Scientist: What kind of surface does this nanobody cover on its target, a DUF1934 domain-containing protein from Brevibacillus? Here are the sequences, each numbered sequentially.

Target: MQDVLLDLHSKQRSGGQLEEVTQRYHSKAVAKPSGWFFSYHESIGDVGEVRTVLKISDAEVTILRQGSLEMKQRFQSGVSTESIYHSPFGRFRMKVHTRRMQVTKEGNRPTAVDISYQLWLNDAYVGEVDLAFQLDWR

Starting nanobody: QVQLVESGGGLVQPRGSLRLSCAASGFLNRYIFSSWYRQAPGKEREMVSTIITGDNEANYSDSVKGRFTISRDNAKNTVYLHMNSLKPEDTAVYYCNAVGLWSSPWGQGTQVTVSS

Colleague: It covers a stretch of strands and neighbouring loops that mixes hydrophobic and charged side chains. All structures and effects of edits here are inferred from computer predictions, not measured.

Scientist: What happens with R30F and F33Y in CDR1, together with G54I in CDR2?

Colleague: Predicted affinity rises, and all three edits carry forward. The binder's Arg30 has a salt bridge to the target's Glu19 and hydrogen bonds to the Ser14 and Gln17 backbone. Phe30 instead lies against the target's Gln12, Arg13, Leu119, Val126, Gly127 and Val129, a partly hydrophobic patch that plausibly suits a ring. Tyr33 keeps contact with the target's Phe89 but loses Ser87, while Ile54 rests on the target's Asn122 and Ala124, which glycine only grazes. No edit can be credited separately.

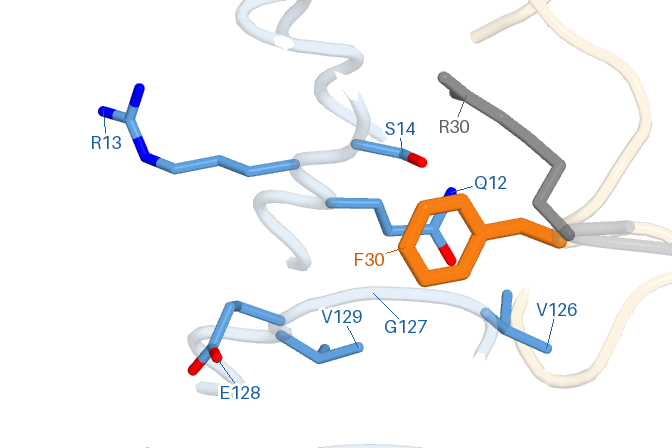
R30F near the target's Gln12, Arg13, Val126 and Val129, with the old side chain gray, the new one orange and target residues blue. Dashes in these pictures mark polar contacts in a single prediction; the discussion ignores those that don't recur across predictions.

Scientist: What about N29K in CDR1?

Colleague: Predicted binding is essentially unchanged, so the running best stays. Like asparagine, lysine hydrogen-bonds to the target's Ser14, and it also reaches Val126 and its backbone. Meanwhile the binder's Phe30 loses the target's Leu119, so gain and loss may cancel.

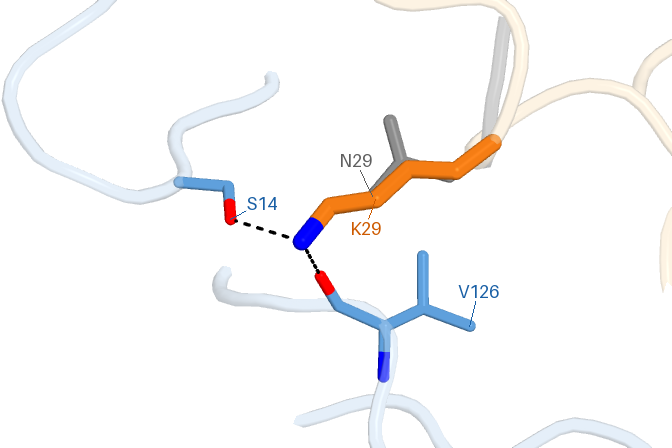
N29K beside the target's Ser14 and Val126.

Scientist: And Y31G, in the same loop?

Colleague: That design comes out behind in the prediction. Tyr31 leans on the target's Glu19 and hydrogen-bonds to it, whereas glycine makes no lasting contact. The binder's Phe30 also loses the target's Leu119 and Val129, which suggests tyrosine helps hold the loop in position.

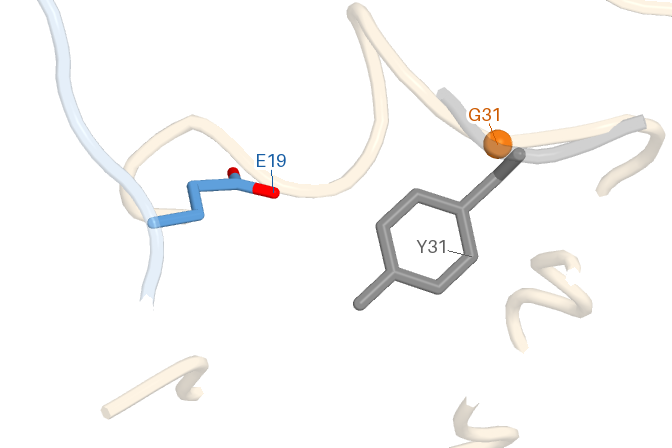
Y31G beside the target's Glu19.

Scientist: How does I32L in CDR1 fare?

Colleague: Predicted affinity is higher, and Leu32 joins the running best. Isoleucine touches the target's Tyr85 and Phe92; leucine keeps both and adds Leu121. The two side chains are the same size, but leucine branches farther from the backbone, which may fit this hydrophobic cluster better.

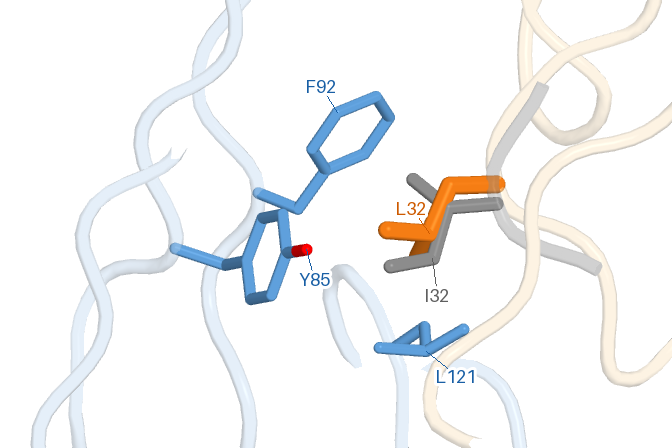
I32L among the target's Tyr85, Phe92 and Leu121.

Scientist: What does W102F do in CDR3?

Colleague: Predicted binding is stronger, so this edit is kept too. Both rings sit against the target's Leu8, Ser10 and Leu131. Phe102 gives up tryptophan's contact with the target's Ile63 and hydrogen bond to Tyr117, but its backbone now bonds to Gln23. Elsewhere, the binder's Tyr33 gains a hydrogen bond to the target's Asp46. The smaller ring may let the nanobody settle more comfortably.

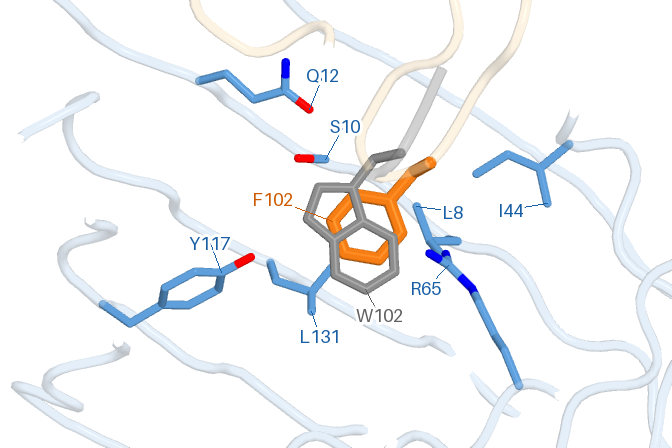
W102F near the target's Leu8, Ser10, Tyr117 and Leu131.

Scientist: Suppose we combine N56D in CDR2 with V99K and F102Y in CDR3?

Colleague: Predicted affinity falls. Neither residue at binder position 56 holds a contact. Val99 rests on the target's Gly45 and Asp46, while Lys99 forms a salt bridge to Asp46 and bonds to the Ile44 backbone. Tyr102 retains the ring contacts but trades the bond to the target's Gln23 for one to Tyr117. Charged groups pay a price for shedding water, which a salt bridge may not repay, though the cause isn't isolated here.

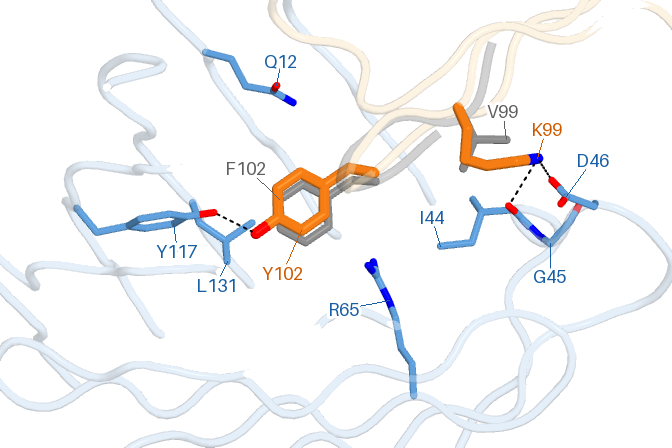
F102Y and V99K near the target's Ile44, Asp46, Tyr117 and Leu131.

Scientist: How about F27D, Y33T and S35P, all in CDR1?

Colleague: The predicted binding is weaker. Phe27 spreads across the target's Ser14, Gln17, Leu18 and Glu19, but aspartate only brushes Gln17. Tyr33 bonds to the target's Asp46 and touches Ser87, Phe89 and Phe92; threonine keeps just Phe89. Pro35 meets that same Phe89, which serine hardly reaches. Losing the rings could be the cost, but proline might also strain the backbone.

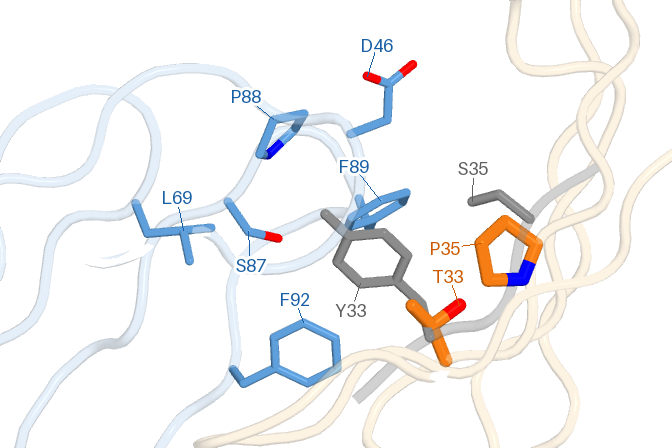
Y33T and S35P near the target's Asp46, Ser87, Phe89 and Phe92.

Scientist: What if the only edit is F27V?

Colleague: Predicted affinity holds about level, and Phe27 stays. Valine retains the target's Gln17 but lets go of Ser14, Leu18 and Glu19. The ring's wider footprint apparently adds little.

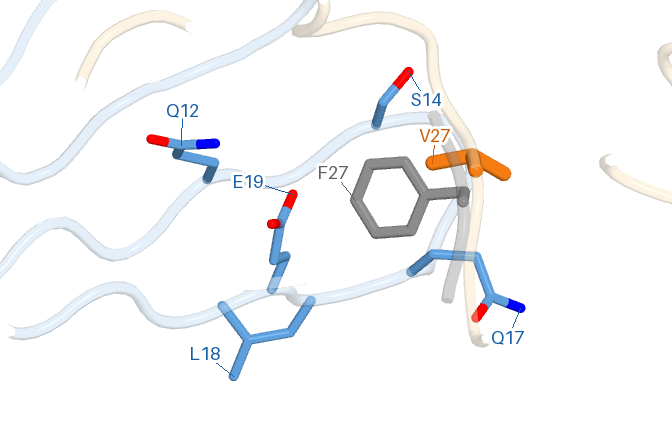
F27V near the target's Ser14, Gln17, Leu18 and Glu19.

Scientist: Where do L32V and S35Y in CDR1, plus T50I in CDR2, leave us?

Colleague: Behind the running best in the prediction. The shorter Val32 keeps the target's Tyr85 and Phe92 but loses Leu121. Ile50 touches the target's Phe89, as threonine does. Tyr35 fills space against the target's Asp46 and Phe89, while the binder's Tyr33 loses its hold on Asp46. Crowding there or the lost leucine reach could each contribute.

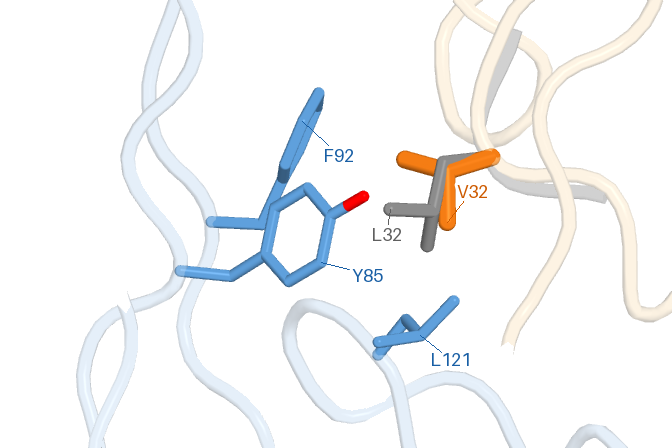
L32V among the target's Tyr85, Phe92 and Leu121.

Scientist: What is the result of G26V in CDR1?

Colleague: Predicted affinity is lower. Glycine skims the target's Glu19, and valine only skims Gln17 and Leu18. However, the binder's Gln1 loses its backbone hydrogen bond to the target's Glu20, and Phe27 shifts off the target's Leu18 and Glu19. Glycine may allow a backbone shape that valine resists.

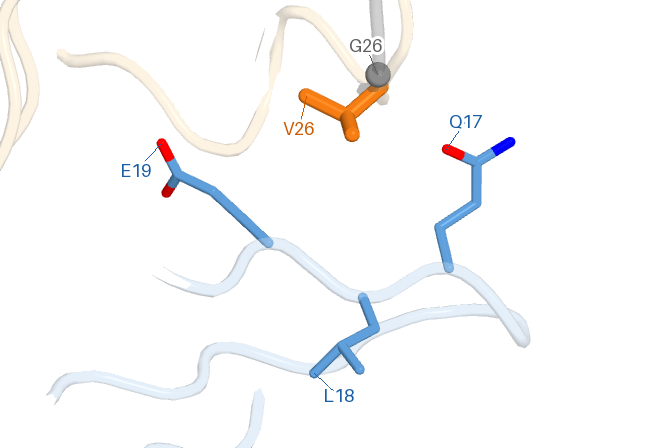
G26V near the target's Gln17, Leu18 and Glu19.

Scientist: And F102Y on its own?

Colleague: The prediction shows no real change, so Phe102 remains. Tyrosine preserves the contacts with the target's Leu8, Ser10, Leu131 and Gln23, and adds hydrogen bonds to Gln73 and Tyr117. These may merely offset the cost of burying a hydroxyl. The earlier drop with this edit therefore probably involves N56D or V99K.

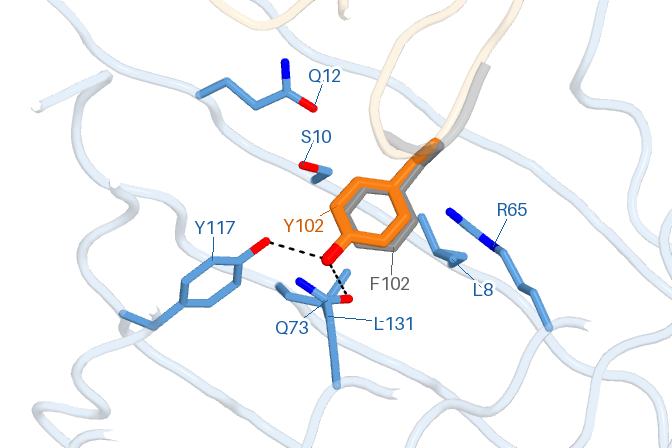
F102Y near the target's Leu8, Gln73, Tyr117 and Leu131.

Scientist: What follows from L32W in CDR1 with S103Q and S104L in CDR3?

Colleague: Predicted binding is far weaker. Trp32 touches the target's Tyr85, Phe92 and Leu121, just as leucine does, and Gln103 stays on the target's Val21. Leu104 remains against the target's Ile44 and Gly45 but lacks serine's hydrogen bond to the Gly45 backbone. The binder's Tyr33 also loses its bond to the target's Asp46. All three side chains grow, so crowding is plausible, but the contacts don't explain so large a fall.

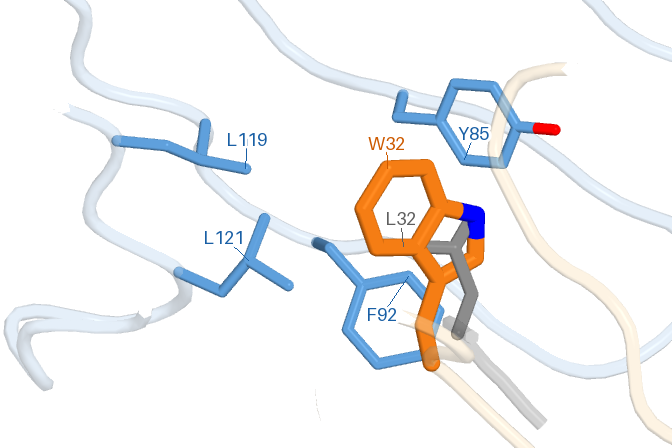
L32W among the target's Tyr85, Phe92, Leu119 and Leu121.

Scientist: How does F102I compare?

Colleague: It comes out behind in the prediction. Isoleucine touches the target's Ser10 and Val21, losing phenylalanine's contacts with Leu8 and Leu131 and the backbone bond to Gln23. Being hydrophobic seems insufficient here: every aromatic ring tried reaches those leucines, and this shorter, branched side chain doesn't.

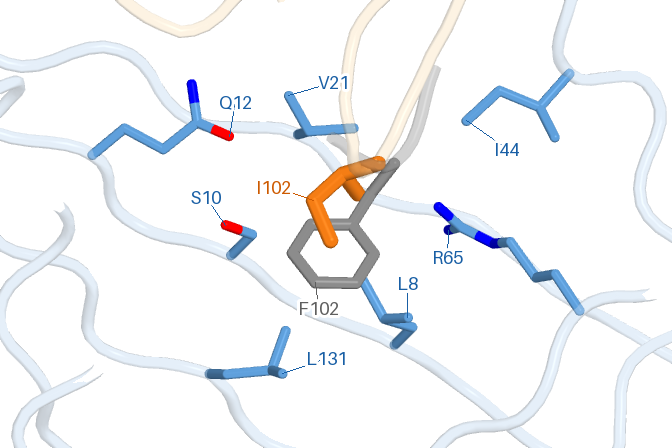
F102I near the target's Leu8, Ser10, Val21 and Leu131.

Scientist: What about S104A in CDR3?

Colleague: Predicted affinity is much the same, and the running best is unchanged. Alanine still touches the target's Ile44 but loses Gly45, including serine's hydrogen bond to its backbone. That bond looks dispensable, so its loss alone is unlikely to explain the fall in the design containing S104L.

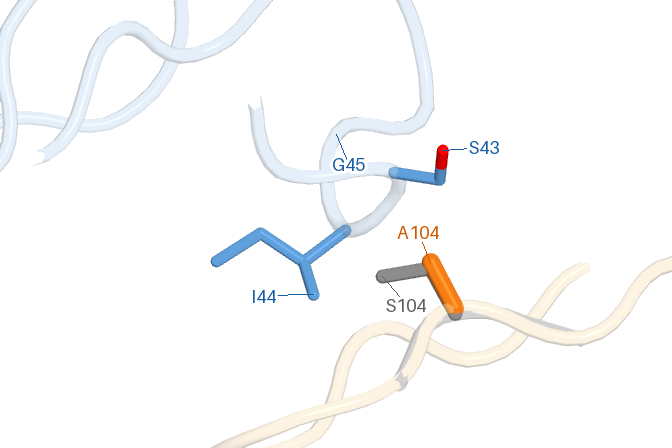
S104A beside the target's Ser43, Ile44 and Gly45.

Scientist: And N97D, G100N and L101I together in CDR3?

Colleague: Predicted affinity falls sharply. The complex can't be modelled with confidence, so the new contacts are unknown. In the running best, Asn97 lies against the target's Asp46, Gly100 is just within reach of the target's Ile44, and Leu101 touches the target's Leu119 while its backbone bonds to Arg65. Aspartate could repel the target's Asp46, and the other edits could distort the loop, but these are guesses.

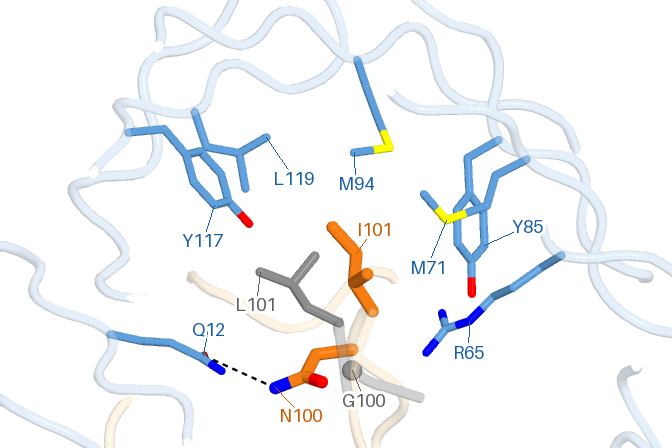
L101I and G100N near the target's Arg65, Tyr85 and Leu119.

Scientist: Which design is best overall?

Colleague: The one carrying R30F, I32L, F33Y, G54I and W102F. It comes out far ahead of the start in the prediction, with a confidently modelled interface.

Its sequence is: QVQLVESGGGLVQPRGSLRLSCAASGFLNFYLYSSWYRQAPGKEREMVSTIITIDNEANYSDSVKGRFTISRDNAKNTVYLHMNSLKPEDTAVYYCNAVGLFSSPWGQGTQVTVSS

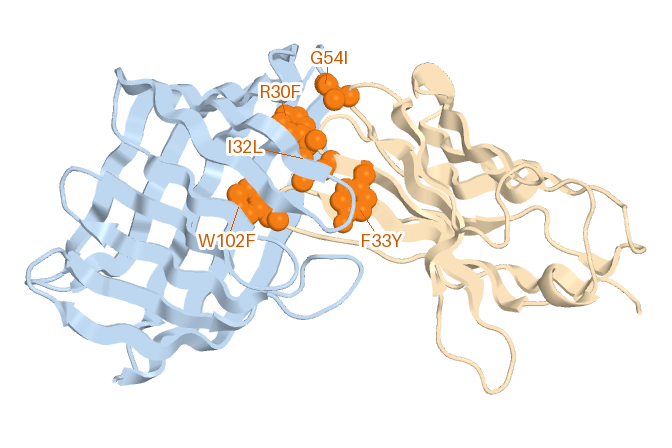
The final complex, with the target pale blue, the binder pale orange and side chains that differ from the start as orange spheres.

Scientist: So what does this target want from a binder?

Colleague: The predictions favor well-fitted hydrophobic side chains. The clearest cases are leucine at binder position 32, against the target's Tyr85, Phe92 and Leu121, and phenylalanine or tyrosine at 102, against the target's Leu8 and Leu131. The binder's Phe30 covers the patch around the target's Val126, and Tyr33 links the target's Asp46 and Phe89, though their support comes only from combined edits. The binder's Gly26 and Tyr31 seem worth keeping, perhaps for loop shape, while positions 27, 29 and 104 tolerate the single edits tried.

The predictions disfavor tryptophan or isoleucine at binder position 102. More tentatively, they argue against resizing Leu32, adding charge beside the target's Asp46, or changing several CDR3 residues at once. Extra hydrogen bonds alone don't reliably raise predicted affinity on this surface.